Designing a minibinder against phosphinothricin acetyltransferase

An alanine sits between an arginine and an aspartate on a helix of the target, a lone methyl group on a heavily charged stretch of surface. That helix and the loops nearby form the site studied here, on phosphinothricin acetyltransferase from Phycisphaerae. All structures and outcomes below come from computational prediction, and none has been measured in an experiment.

The target sequence, which may be one domain of the protein, is: MRIRLMQREDCGPVADVLNHAISTGIAHFGTVMTNEDEVRADWEATRAVYPWLVAGSDDDSFIGFAKASAWKSRKAYAWTVESGIYLVEGAQGKGVGSALYESLFTALRAQGYRVVLAGVSVPNPASERLHETLGMRRVGDIAPAGYKHGQWVDVRIYQKLLSPCDGTDIPMPIRDVQSTWDELEAKKQVNT

The starting binder, 64 residues long, is: MSEKDDIYDNLSEDSLYRVISQARFIAEWGLEFGANPDAVRAYEDFKRERGDRPRIRRILDELR

Modelled complex:
Amino acid sequence: MRIRLMQREDCGPVADVLNHAISTGIAHFGTVMTNEDEVRADWEATRAVYPWLVAGSDDDSFIGFAKASAWKSRKAYAWTVESGIYLVEGAQGKGVGSALYESLFTALRAQGYRVVLAGVSVPNPASERLHETLGMRRVGDIAPAGYKHGQWVDVRIYQKLLSPCDGTDIPMPIRDVQSTWDELEAKKQVNT
Amino acid sequence: MSEKDDIYDNLSEDSLYRVISQARFIAEWGLEFGANPDAVRAYEDFKRERGDRPRIRRILDELR
């Protein structure tokens, strides 16, 4: 299994895995199917500063993706991201989610982001376990949060602190995704 | 002909709004994020190239 930055060729598979989540459960709050053009537009608009990571199998088959996005479009929230993670059917329980999120958090921390928030539609024991095993803290439930597939849905909010946030620590400017990723990859090659 | 092949013309209203909002947010805070001039240039080019299309004009006006 290999984790890499998303490329243009991944837009189709990403749209497919999102559409599976939209149509088959409560794991994604979207109620309208997406498509490759919408994924590409989202990705191209955000990829410079918000990482999108893809997990591929040994034969480079798409197994899942994780991304960050702005939590809110306001200056004060610039160092806080929302995360999302989606795996193809049958990839659960194989460590793919943990590997994607660990790589995502490593990249986000290196870019200078401080806080990650993740909303998980509950009940979703696999996703709840993933977030908790990664050391994310449950900070609240919005019960109910929304209505989908004929039912009210609760959302659990998890938080990851990527680095300490104290009242005297002035956050640094956010670094771009590509140069940060290249530095992280170069360190793997140099170090044992 | 670039209008016919432009992915932005095929987006839903909600997705187009979201994409433009995110591009604007990144461009406006690029100077405070350590000067991301490529994002600023890309957003200004986007507005120059597409800003008179009715759907996009409406959104840009709302975000002003």

In the starting model, the binder's Ile7, Tyr8 and Leu11, in a loop before its first helix, gather around that alanine, target Ala41. The binder's first helix then runs past target Asp42, Thr46 and Val49 toward the loop bearing Ser73, Arg74 and Lys75. Each round makes substitutions in the parent sequence, meaning the best design so far, and is judged against it.

Round 1. What does Leu11Tyr do in the binder's opening loop? Result: predicted binding is sharply reduced. Leucine packs against target Glu38 and Ala41, whereas the tyrosine variant has no reliable docked arrangement to inspect. A plausible inference is that a long, rigid phenol cannot fit where the smaller leucine lies against the target helix. The parent sequence is kept.

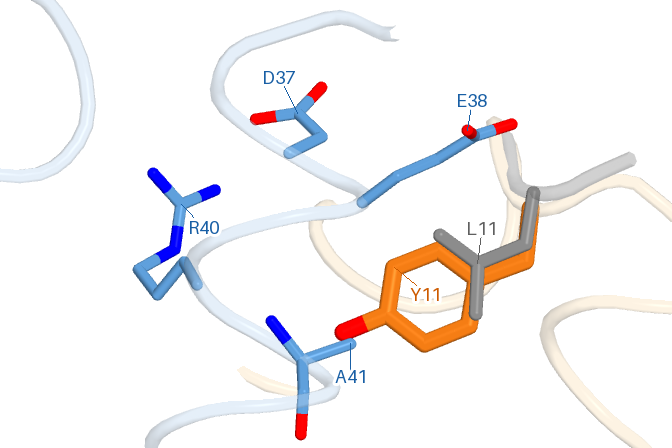
Leu11Tyr beside target Asp37, Glu38, Arg40 and Ala41, with the old side chain gray, the new one orange and target residues blue. Here and below, any dashes link polar atoms that lie close in one sampled model; only those that persist from model to model count as bonds in the text.

Round 2. How does Tyr8Trp, in the same loop, fare? Result: the variant is a poorer predicted binder. Tryptophan rests on target Ala41 just as tyrosine does, and binder Asp5 even gains a salt bridge with target Arg8. The larger ring finds no additional partner, but the contacts do not explain the decline. Tyr8 stays.

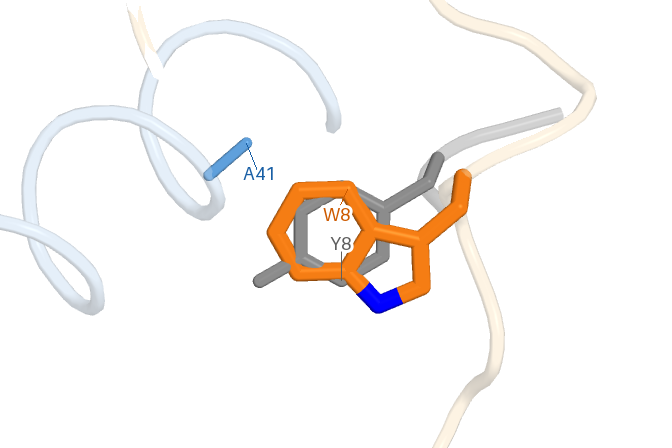
Tyr8Trp next to target Ala41.

Round 3. What follows from Ile26Tyr in the binder's first helix? Result: the substitution is predicted to be strongly deleterious. Isoleucine sits against target Thr46, Val49 and Tyr50, a largely nonpolar patch at the end of the target helix. With tyrosine, the complex can no longer be modelled with confidence. The patch probably suits an aliphatic side chain and lacks room for a ring tipped with a hydroxyl. The substitution is discarded.

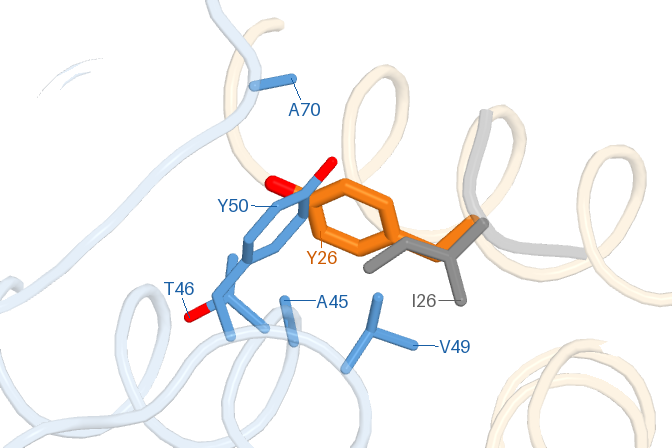
Ile26Tyr among target Ala45, Thr46, Val49, Tyr50 and Ala70.

Round 4. What is the effect of Arg18Asn, earlier in that helix? Result: predicted binding is essentially unchanged. Arginine forms a salt bridge with target Asp42, while the short, neutral asparagine makes no lasting contact with the target. The bridge seems to contribute little, as is common for surface ion pairs that compete with water. The parent sequence keeps Arg18.

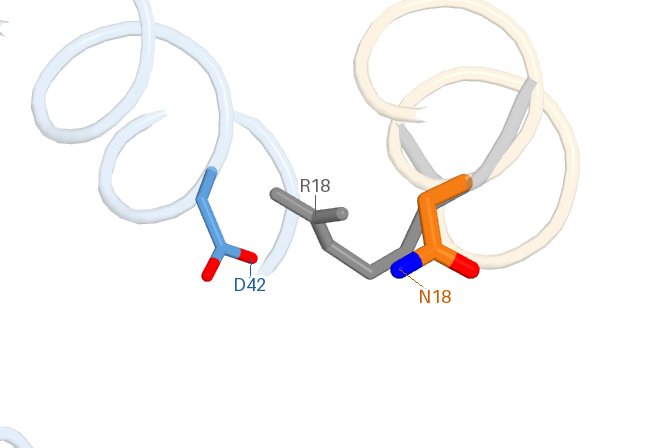
Arg18Asn near target Asp42.

Round 5. How does the pair Ser12Asp/Glu32Asp compare with the parent sequence? Result: it underperforms in silico by a wide margin. In the parent, Ser12 in the opening loop grazes target Glu38, and Glu32 in the first helix packs on target Lys75 and forms a salt bridge with it. The variant yields no trustworthy complex. Aspartate at 12 could be repelled by Glu38, and aspartate at 32 is both shorter than glutamate and less suited to a helix. Either or both may be responsible, and neither is carried forward.

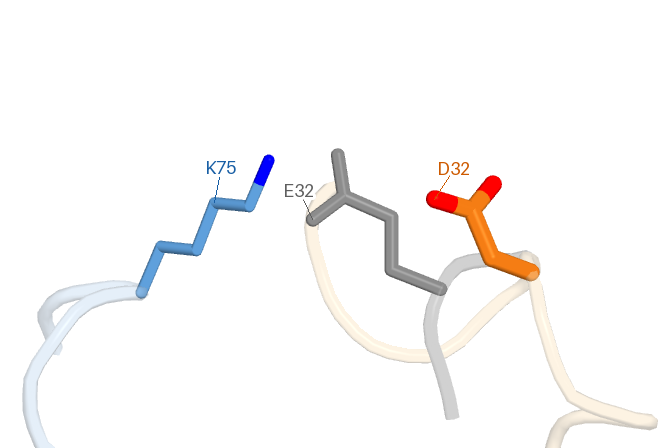
Glu32Asp and target Lys75, with the variant superimposed on the parent's pose.

Round 6. What happens with Ile7Phe/Gly34Asn, both in binder loops? Result: the variant is expected to be a weaker binder. Isoleucine packs on target Asp37, Arg40 and Ala41; phenylalanine keeps Arg40 and Ala41 but loses Asp37. Gly34 has no steady partner, and asparagine there only brushes target Pro173. The flat ring may fit the helix surface less well, or the loop may need glycine's flexibility, but this round cannot separate the two. Both are dropped.

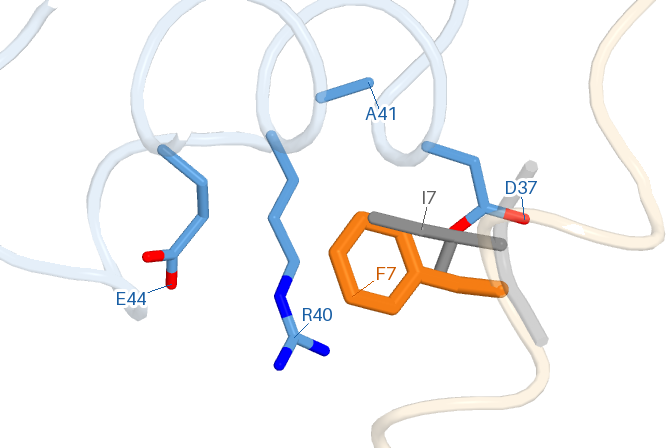
Ile7Phe beside target Asp37, Arg40, Ala41 and Glu44.

Round 7. What does Arg18Lys do in the first helix? Result: it is predicted to be neutral. Lysine keeps the positive charge, yet makes only glancing contact with target Asp42 in place of arginine's salt bridge. Together with the asparagine variant, this suggests that the interface depends little on that bridge. The parent sequence stands.

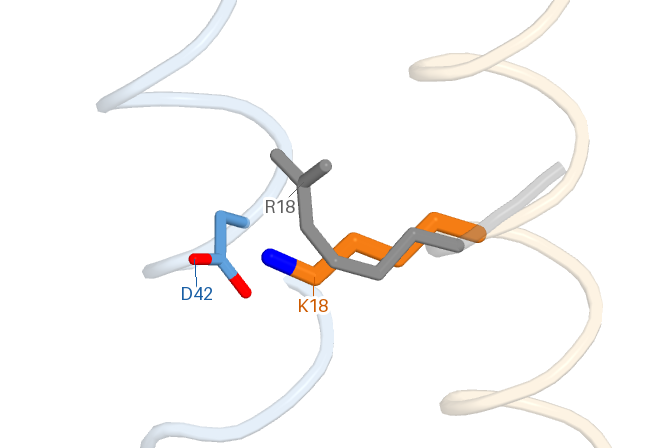
Arg18Lys near target Asp42.

Round 8. How does Phe25Tyr/Ala42Tyr, with one substitution in each of the binder's first two helices, perform? Result: predicted binding is improved. Phe25 packs on target Ala70, Ser73 and Arg74. Tyrosine gives up Ala70, keeps the others and adds a hydrogen bond to the backbone of Arg74. Binder Ala42 makes no steady contact, whereas Tyr42 reaches target Glu44 and Ala45. A polar hydroxyl suits a loop with available backbone groups, and a large ring can span a gap that alanine cannot, so either could account for the gain. Both enter the parent sequence.

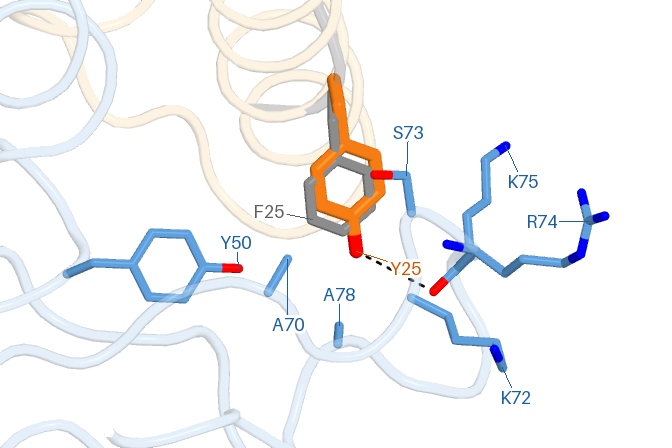
Phe25Tyr amid target Tyr50, Ala70, Lys72, Ser73, Arg74, Lys75 and Ala78.

Round 9. What comes of Asn36Phe, in the loop after the binder's first helix? Result: the variant outperforms the parent in silico. Asparagine touches only target Val49. Phenylalanine keeps that contact and extends to target Ile174 and Asp176, although binder Phe33 stops packing on target Trp79. Valine and isoleucine offer an amide no side-chain hydrogen bonds, so the gain likely comes from a nonpolar ring covering both. This variant becomes the parent sequence.

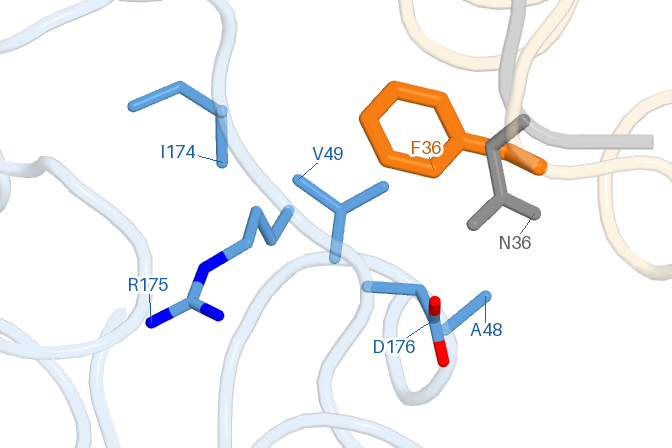
Asn36Phe with target Ala48, Val49, Ile174, Arg175 and Asp176.

Round 10. How does Ile26Leu fare in the first helix? Result: the variant is a better predicted binder. Leucine packs on the same target residues as isoleucine: Thr46, Val49 and Tyr50. Meanwhile binder Val19 loses target Asp42, and binder Tyr25 loses both its packing and its hydrogen bond with target Arg74, so the contacts do not explain the gain. Leucine is the same size as isoleucine but branches farther from the backbone and favors helices more, which may give a better fit without the bulk of tyrosine. Leu26 is carried forward.

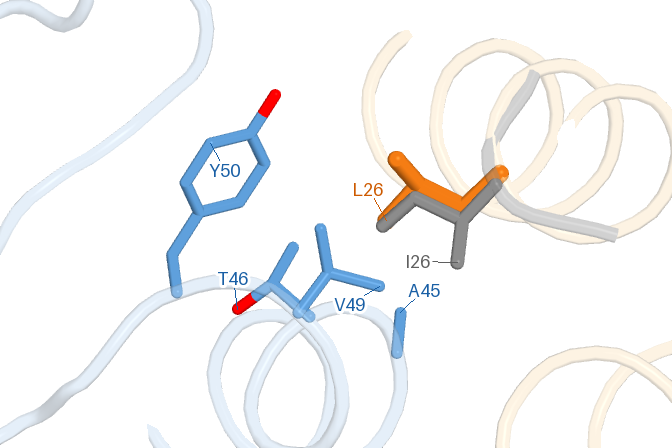
Ile26Leu against target Ala45, Thr46, Val49 and Tyr50.

Round 11. What is the effect of Asp6Arg in the opening loop? Result: predicted binding is reduced. Aspartate has no steady target contact, and arginine only skims target Asp37 despite their opposite charges. Binder Val19 regains target Asp42, but binder Ile7 loses Ala41 and the backbone of binder Ser12 loses its hydrogen bond to Glu38. The substitution appears to unsettle the loop without supplying a salt bridge in return. Asp6 stays.

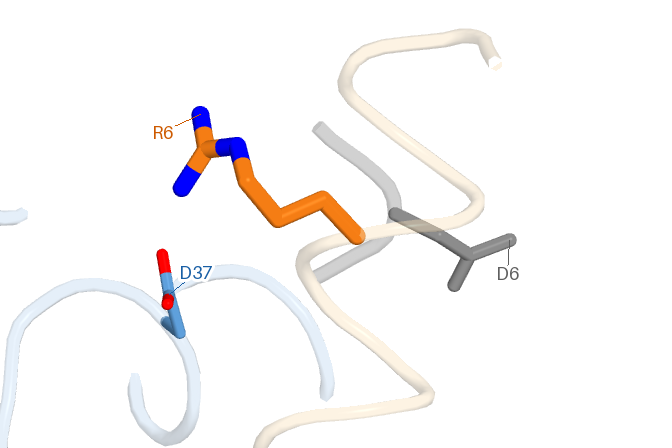
Asp6Arg near target Asp37.

Round 12. What does Phe33Tyr do at the end of the first helix? Result: the variant performs about as well as the parent in silico. Phenylalanine makes only marginal contact with target Lys75, and tyrosine has no consistent partner. The position seems too peripheral in this parent for an added hydroxyl to matter. Phe33 is retained.

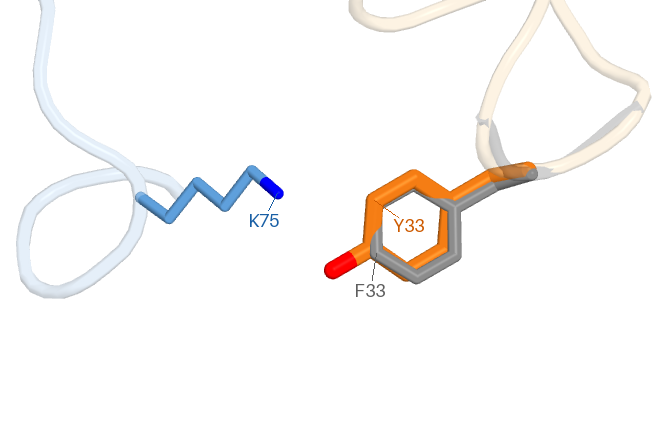
Phe33Tyr near target Lys75.

Round 13. What follows from Asn10Gln in the opening loop? Result: predicted binding stays about the same. Both amides just graze target Asp37. Elsewhere, binder Val19 picks up target Asp42 and binder Tyr25 picks up Ala70, while the backbone bond from binder Ser12 to Glu38 disappears. Binder Trp29 trades its packing on target Val49 and Ile174 for a hydrogen bond to the backbone of Ser73. These shifts may offset one another. The parent sequence is kept.

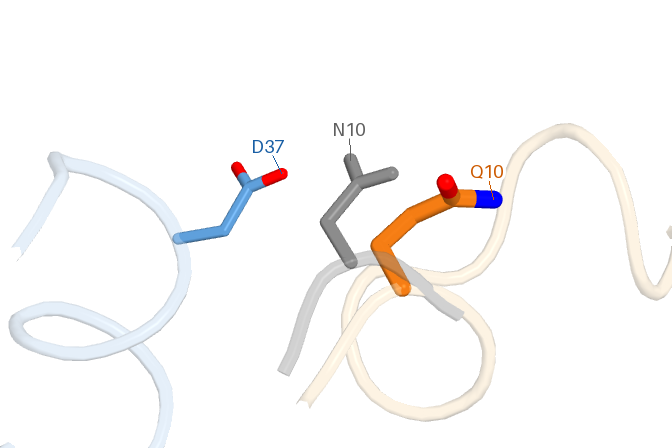
Asn10Gln near target Asp37.

Round 14. How does Ile7Arg, in the same loop, compare? Result: the variant is expected to be a much weaker binder. Isoleucine's packing on target Asp37, Arg40 and Ala41 gives way to a positive charge close to Arg40, and binder Tyr8 also loses its contact with Ala41. Repulsion and lost nonpolar packing probably act together. With the phenylalanine variant in mind, a compact aliphatic residue looks the best match here. Ile7 stays.

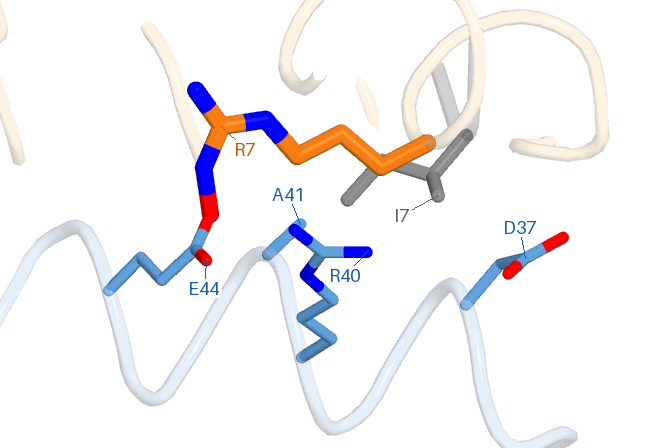
Ile7Arg beside target Asp37, Arg40, Ala41 and Glu44.

Round 15. What happens with Lys47Leu in the binder's second helix? Result: the substitution is predicted to be neutral. Neither lysine nor leucine makes steady contact with the target, so the added nonpolar surface presumably has nothing there to pack against. The parent sequence is left as it is.

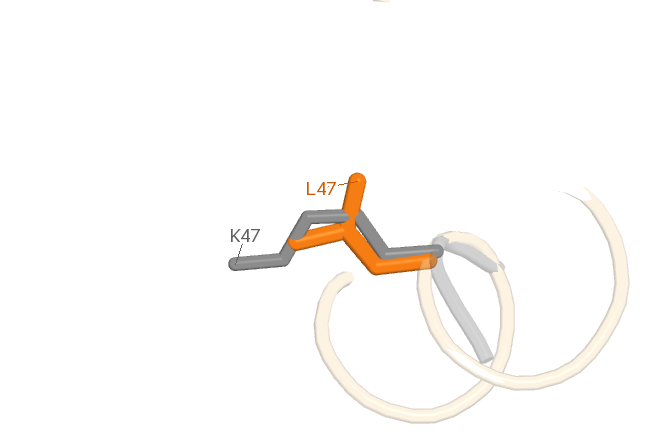
Lys47Leu, with no target residue close enough to be drawn.

The best design overall is the one from round 10, carrying Phe25Tyr/Ile26Leu/Asn36Phe/Ala42Tyr. It is a far better predicted binder than the starting design, and its interface is modelled with confidence.

Its sequence is: MSEKDDIYDNLSEDSLYRVISQARYLAEWGLEFGAFPDAVRYYEDFKRERGDRPRIRRILDELR

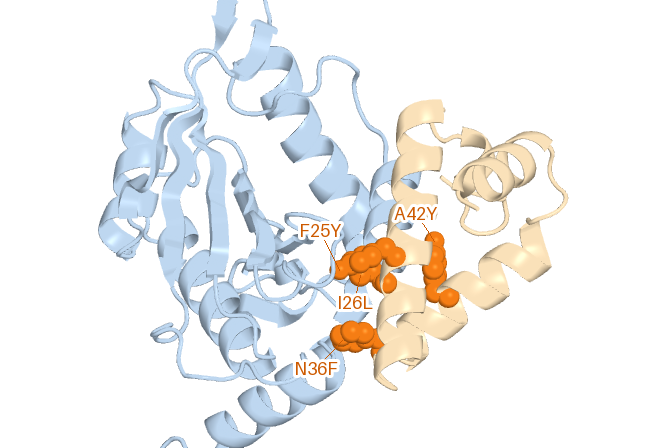
The final complex, with the target pale blue, the binder pale orange and the side chains that differ from the start shown as orange spheres.

The predictions favor well-fitted nonpolar packing in two regions of this target. Around target Ala41, they favor compact aliphatic side chains at binder positions 7 and 11, with Tyr8 and Val19 alongside. Around target Thr46, Val49 and Tyr50, they favor leucine at 26, together with phenylalanine at 36 reaching from Val49 to Ile174, Arg175 and Asp176. Binder Trp29 also covers Val49 and Ile174, though no round varies it. Tyrosines at 25 and 42, resting on target Ser73 and on Glu44 and Ala45 respectively, are favored as a pair.

Among polar contacts, the final model keeps hydrogen bonds from binder Ser15 and the Ser12 backbone to target Glu38, and the salt bridge from binder Glu32 to target Lys75, although their separate worth is untested. Binder positions 10, 18, 33 and 47 tolerate the substitutions tried. The predictions argue against tyrosine at 11 or 26, tryptophan at 8, and arginine at 6 or especially at 7, next to target Arg40. They also disfavor the combinations Ser12Asp/Glu32Asp and Ile7Phe/Gly34Asn.